The starting design is a 124-residue nanobody directed against a glyoxalase from Gammaproteobacteria.

Target sequence: MISYVTVGTNDFARAEGFFNELLVELNVAQSMKTDRMIFWADESQGVGFSVVKPLDGEPATVGNGVMIALSAKDKDQVDRAYHKALSLGGTDEGEPGIRGLGFYVAYFRDLDGNKFNIFCAKP

Starting nanobody: QVQLVESGGGLVQAGGSLTLSCVASGRTRFVKLMGWFRQAPGKEREFVAAINWNSGGTNYADSVKGRFTISRDDAKNTVYLQMNSLKPEETAVYYCAATFTLLSPDDSSWYGYWGQGTQVTVSS

The structures and binding effects described here are a model's best guesses, and none has been measured. Numbering runs sequentially along each chain and follows no antibody scheme.

The nanobody sits across the target's strands and adjoining loops, mainly using CDR1 and CDR3. In CDR1, Phe30 rests against target Ala41, Glu43, Gly46 and Val47, Arg27 and Arg29 engage target Glu43, and Lys32 reaches target Ser3. In CDR3, Phe100 and Tyr113 meet the area around target Met32, while Trp110 lies on target Arg36, Met37 and Leu55. Binder Asp107 forms a salt bridge with that same arginine. Each round is compared with the incumbent, the best design so far.

## Round 1: positions 100 and 112

The binder mutations are Phe100 to Leu and Gly112 to Ser. Phe100 lies against target Ser31, Met32 and Phe39, while Gly112 grazes target Met32, Lys33 and Thr34. For this pair, the predicted binding verdict is strongly unfavorable.

The variant cannot be placed reliably, so its contacts are unknown. Losing the aromatic ring and adding a side chain at 112 are both plausible causes.

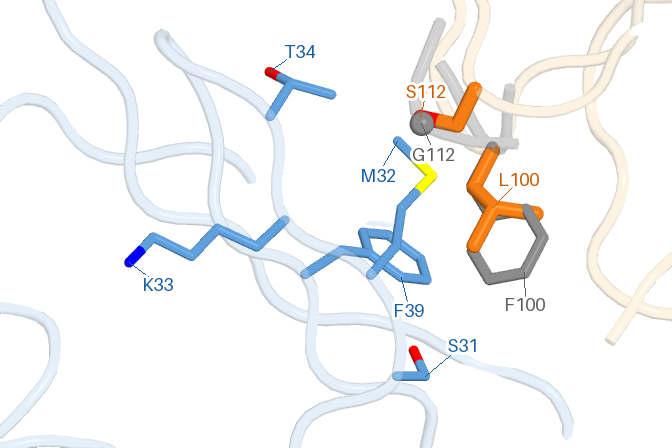
Phe100 to Leu and Gly112 to Ser near target Met32, Thr34 and Phe39, with old side chains gray, new ones orange and target residues blue. In every panel, a dashed line is a polar contact in that particular model; some don't hold up in repeat predictions, and the text doesn't count them.

## Round 2: position 27

Binder Arg27 to Ser replaces a residue that lies along target Glu43, forms a salt bridge with it and hydrogen bonds to the backbone of target Ala41. Modeling suggests that the binder roughly retains its affinity, and the incumbent stays.

Ser27 only brushes Glu43. The arginine's interactions look substantial but apparently add little, as is common for charge pairs that compete with water.

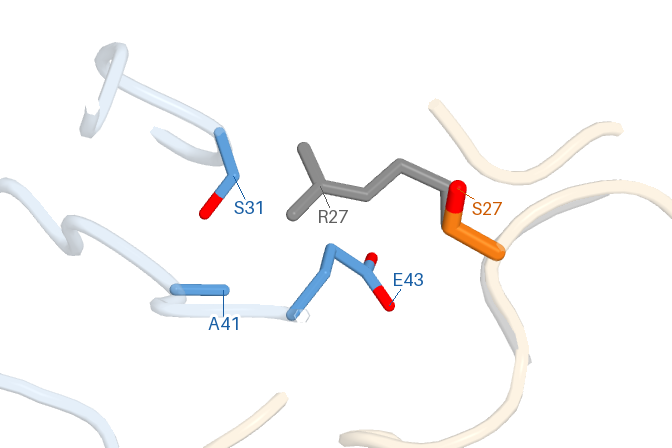
Arg27 to Ser beside target Ser31, Ala41 and Glu43.

## Round 3: positions 104 and 107

Ser104 to Asn changes a binder residue at the edge of target Leu55, and Asp107 to Gly changes the salt bridge partner of target Arg36. This variant is expected to bind far more weakly than the incumbent.

No dependable pose emerges. Glycine offers Arg36 no side chain and may loosen CDR3, although Asn104 could also contribute.

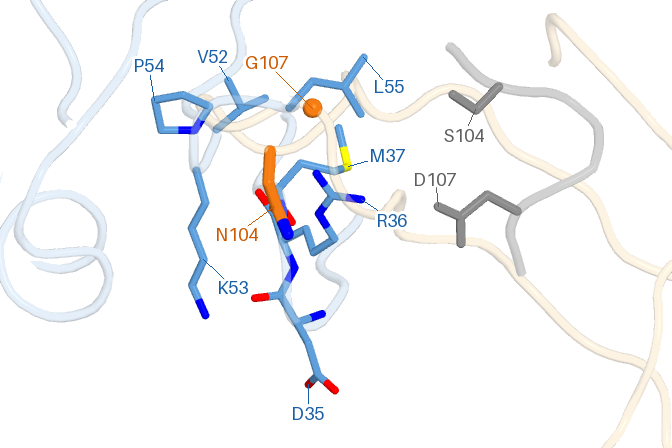
Asp107 to Gly and Ser104 to Asn, laid onto the earlier design's pose, near target Arg36 and Leu55.

## Round 4: position 32

Binder Lys32 to Tyr replaces the residue that hydrogen bonds to target Ser3. In the computational screen, this mutation is predicted to weaken binding.

The new contacts are uncertain. A rigid aromatic ring may be unable to reproduce the reach of lysine's flexible, charged tip.

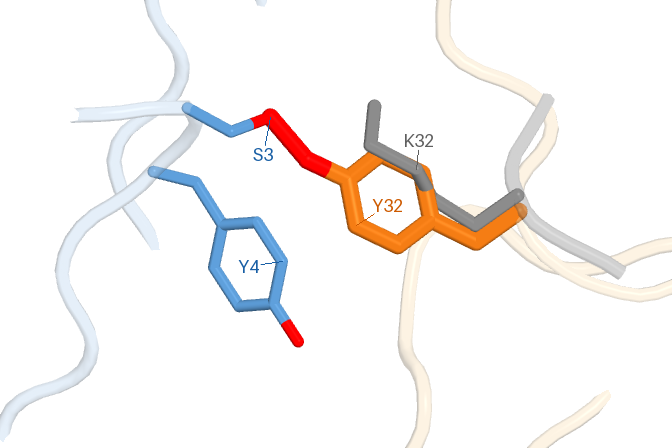
Lys32 to Tyr beside target Ser3 and Tyr4.

## Round 5: positions 29 and 30

The binder takes Arg29 to Asn and Phe30 to Val. Arg29 hydrogen bonds to the backbone of target Glu43, and Phe30 covers target Ala41, Glu43, Gly46 and Val47. The computed verdict on binding is heavily unfavorable.

There is no trustworthy structure to inspect. Valine may be too short to cover the ring's patch, and asparagine may fall short of the target backbone.

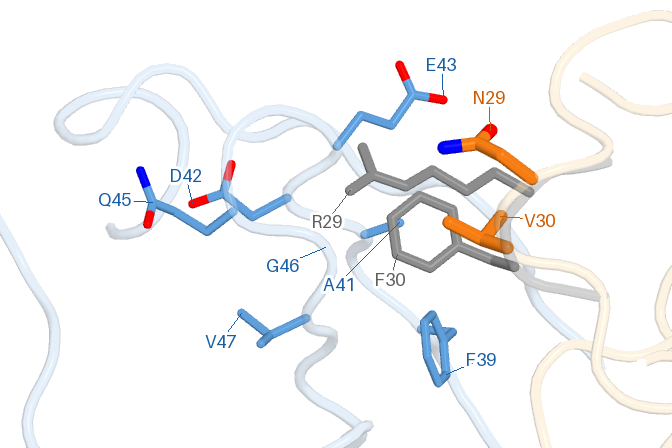
Phe30 to Val and Arg29 to Asn near target Ala41, Glu43, Gly46 and Val47.

## Round 6: positions 101 and 112

Thr101 to Ile and Gly112 to Ala alter lightly engaged binder residues, the first near target Tyr4 and the second near target Met32 through Thr34. Modeling suggests that the binder loses affinity.

Its placement is unresolved. Position 112 may need glycine's small size or backbone freedom, but this round cannot separate the mutations.

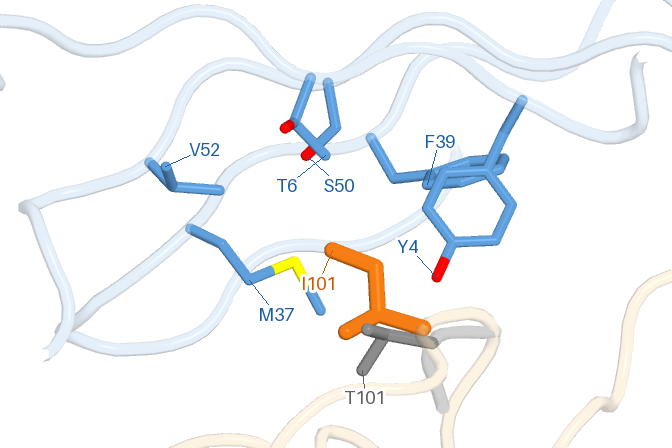
Thr101 to Ile among target Tyr4, Met37 and Phe39.

## Round 7: positions 30 and 112

Binder Phe30 to Leu swaps the ring on the target's Ala41 and Val47 patch for a branched chain. Gly112 to Asp adds a charge where the binder skims target Met32 through Thr34. Predicted binding is much weaker than the incumbent's.

Again the pose is unreliable. Leucine may be a poor substitute for a flat ring, aspartate may crowd the glycine site, or both.

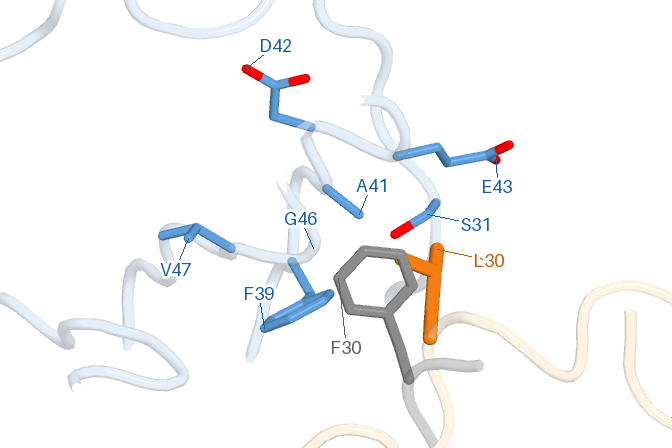
Phe30 to Leu beside target Ala41, Glu43, Gly46 and Val47.

## Round 8: positions 27, 30 and 111

The binder mutations are Arg27 to Tyr, Phe30 to Asn and Tyr111 to His. Arg27 and Phe30 both contact target Ala41 and Glu43, while Tyr111 just reaches target Thr34. The screen predicts that the combination weakens binding sharply.

No contacts can be assigned with confidence. A small polar residue in place of Phe30 is a reasonable suspect, though the other mutations cannot be cleared. The starting design remains the incumbent.

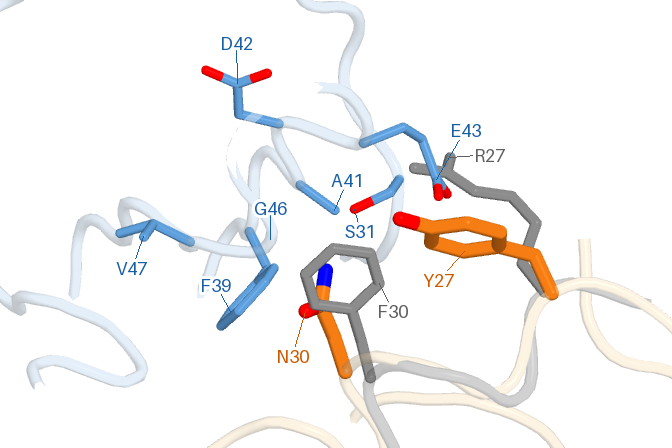
Phe30 to Asn and Arg27 to Tyr, laid onto the earlier design's pose, near target Ala41, Glu43 and Val47.

## Round 9: positions 99 and 102

The binder takes Thr99 to Glu and Leu102 to Asn. Thr99 grazes target Met32, and Leu102 hydrogen bonds through its backbone to target Tyr4. The predicted binding verdict is favorable, and this variant becomes the incumbent.

Asn102 keeps the backbone bond and adds a side-chain hydrogen bond to Tyr4, while Glu99 remains marginal. Binder Thr101 now settles against target Tyr4 and Phe39, and binder Phe30 also reaches Phe39. The added polar bond and closer packing may explain the gain, although neither mutation is tested alone.

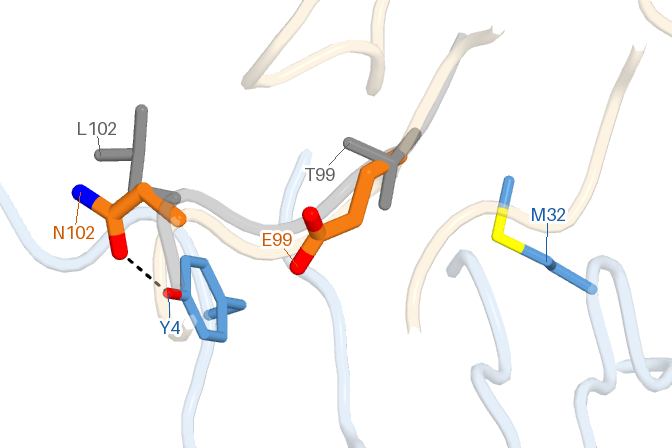
Leu102 to Asn and Thr99 to Glu with target Tyr4 and Met32.

## Round 10: positions 99, 100 and 101

Binder Glu99 to Thr restores the original residue near target Met32, alongside Phe100 to Tyr and Thr101 to Ile. In the incumbent, Phe100 contacts target Met32 and Phe39, and Thr101 contacts target Tyr4 and Phe39. Modeling suggests that the binder gains affinity, and all three mutations carry forward.

Ile101 extends its packing to target Met37, and Tyr100 to target Ser31, while Thr99 only skims Met32 and Met37. Binder Arg27 regains its bond to the target Ala41 backbone, and binder Phe30 leaves Phe39. Isoleucine plausibly suits these aromatic and methionine neighbors better than polar threonine, but its share of the gain is unknown. Glu99 appears dispensable.

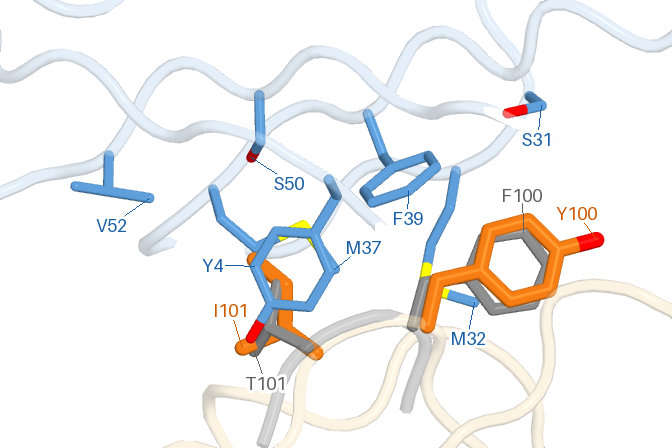
Thr101 to Ile and Phe100 to Tyr against target Tyr4, Ser31, Met32, Met37 and Phe39.

## Round 11: position 98

Binder Ala98 to Leu enlarges a residue in slight contact with target Met32. The variant is expected to bind more strongly than the incumbent, and it takes over.

Leu98 still only grazes Met32, so the contacts do not explain the gain. The larger side chain might support the base of CDR3.

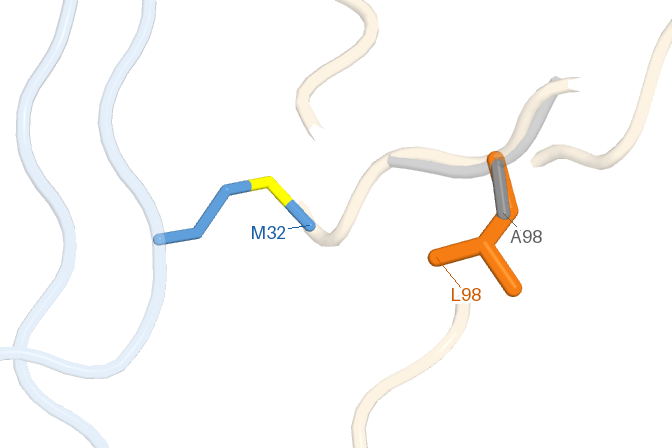
Ala98 to Leu near target Met32.

## Round 12: positions 30 and 104

Phe30 to Tyr adds a hydroxyl to the binder ring on target Ala41, Glu43, Gly46 and Val47. Ser104 to His enlarges a binder residue bordering target Leu55. In the screen, the pair is predicted to weaken binding.

Tyr30 hydrogen bonds to target Glu43 and the Asp42 backbone but loses Val47, while His104 rests on Leu55. The new bonds may not repay the lost nonpolar contact and the cost of stripping water from the hydroxyl. His104 could also be responsible.

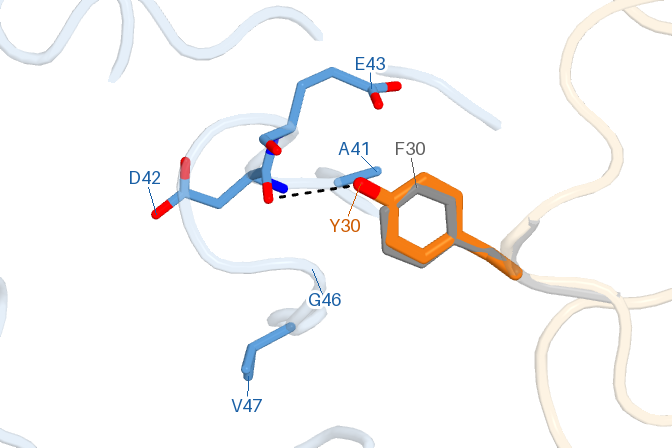
Phe30 to Tyr beside target Ala41, Asp42, Glu43, Gly46 and Val47.

## Round 13: position 107

Binder Asp107 to Gln removes the charge that pairs with target Arg36. The computed binding verdict is neutral, and the incumbent keeps Asp107.

Gln107 hydrogen bonds to Arg36 instead, which suggests that a polar partner is enough without a formal charge.

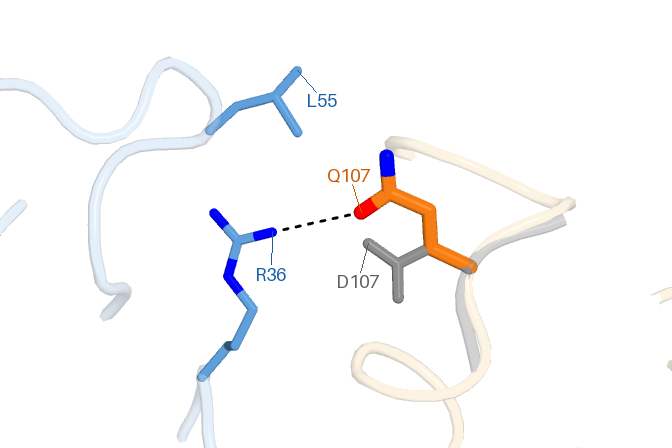
Asp107 to Gln with target Arg36 and Leu55.

## Round 14: positions 101 and 102

Ile101 to Val and Asn102 to Ser shorten adjacent binder side chains. Ile101 lies on target Tyr4, Met37 and Phe39, and Asn102 hydrogen bonds to Tyr4. Modeling suggests that affinity stays about the same, so neither is adopted.

Val101 keeps the same packing partners, and Ser102 bonds to Tyr4 through both backbone and side chain. Chemical character seems to matter more here than exact length.

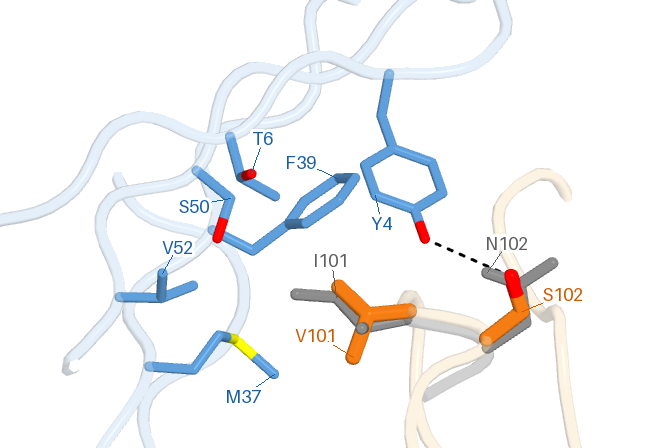
Ile101 to Val and Asn102 to Ser near target Tyr4, Met37 and Phe39.

## Round 15: position 100

Binder Tyr100 to Thr replaces the ring lying on target Met32 and Phe39. The variant is expected to bind more weakly than the incumbent.

Thr100 touches the same residues, but probably covers less of their nonpolar surface. CDR1 contacts also shift, with binder Phe30 reaching Phe39 and binder Arg27 losing its bond to the target Ala41 backbone.

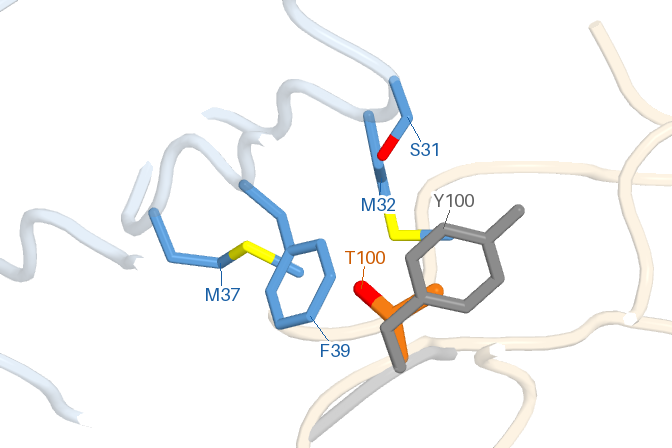
Tyr100 to Thr beside target Met32 and Phe39.

## Round 16: positions 99 and 102

The binder takes Thr99 to Asn and Asn102 to Arg. Thr99 skims target Met32 and Met37, while Asn102 bonds to target Tyr4 through backbone and side chain. The screen predicts a large loss of binding.

Asn99 remains peripheral, and Arg102 keeps only the backbone bond. Binder Arg27 trades its bond to target Ala41 for contact with target Ser31, and binder Phe30 reaches target Phe39. A long, charged arginine may fit poorly beside Tyr4, though Asn99 could also disturb the loop.

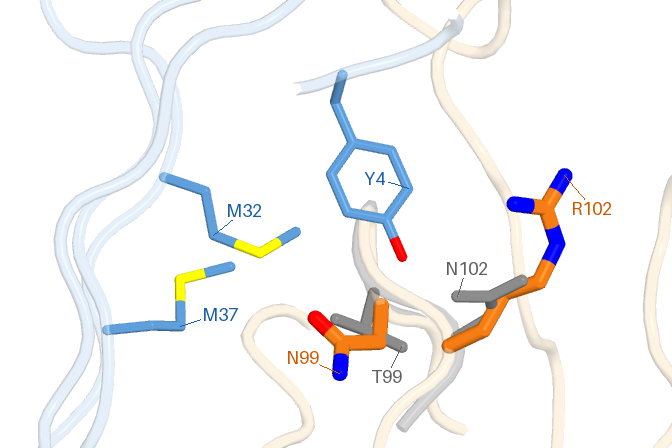
Asn102 to Arg and Thr99 to Asn with target Tyr4, Met32 and Met37.

## Round 17: position 109

Binder Ser109 to Gly trims a residue that leans on target Arg36 and hydrogen bonds through its backbone to target Thr34. The predicted binding verdict is neutral, and Ser109 stays.

Gly109 keeps the backbone bond and gives up the Arg36 contact, so the serine side chain probably contributes little.

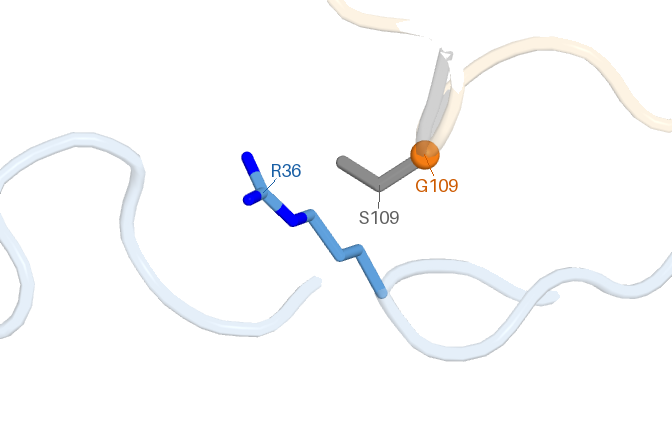
Ser109 to Gly beside target Arg36.

## The resulting design

The best design overall comes from round 11: QVQLVESGGGLVQAGGSLTLSCVASGRTRFVKLMGWFRQAPGKEREFVAAINWNSGGTNYADSVKGRFTISRDDAKNTVYLQMNSLKPEETAVYYCALTYINLSPDDSSWYGYWGQGTQVTVSS

It carries Ala98 to Leu, Phe100 to Tyr, Thr101 to Ile and Leu102 to Asn, all in CDR3. It is predicted to bind far better than the starting design, with moderate confidence in the modeled interface.

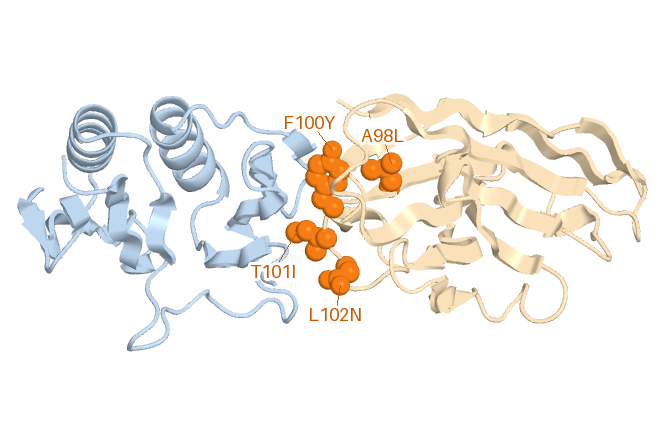
The final complex, with the target pale blue, the binder pale orange and the side chains that differ from the start as orange spheres.

## What the target wants

The predictions favor a CDR3 that covers the target's Tyr4, Met32, Met37 and Phe39 surface. On the binder, that means an aromatic ring at 100, isoleucine or valine at 101, and a short hydrogen-bonding residue such as asparagine or serine at 102. Leucine is favored over alanine at 98, for reasons the contacts leave open. Position 107 accepts aspartate or glutamine as a partner for target Arg36. Binder Trp110 and Tyr113 contact the target in both the starting and final designs, but are untested.

In CDR1, the predictions favor keeping Lys32 and Phe30. Every variant lacking Phe30 fares worse, although each also carries other mutations. Binder positions 27 and 109 look more forgiving, accepting serine and glycine respectively.

The clearest binder residues to avoid are threonine at 100 and tyrosine at 32. Combined mutations also argue, less directly, against arginine at 102, glycine at 107 and replacing Gly112.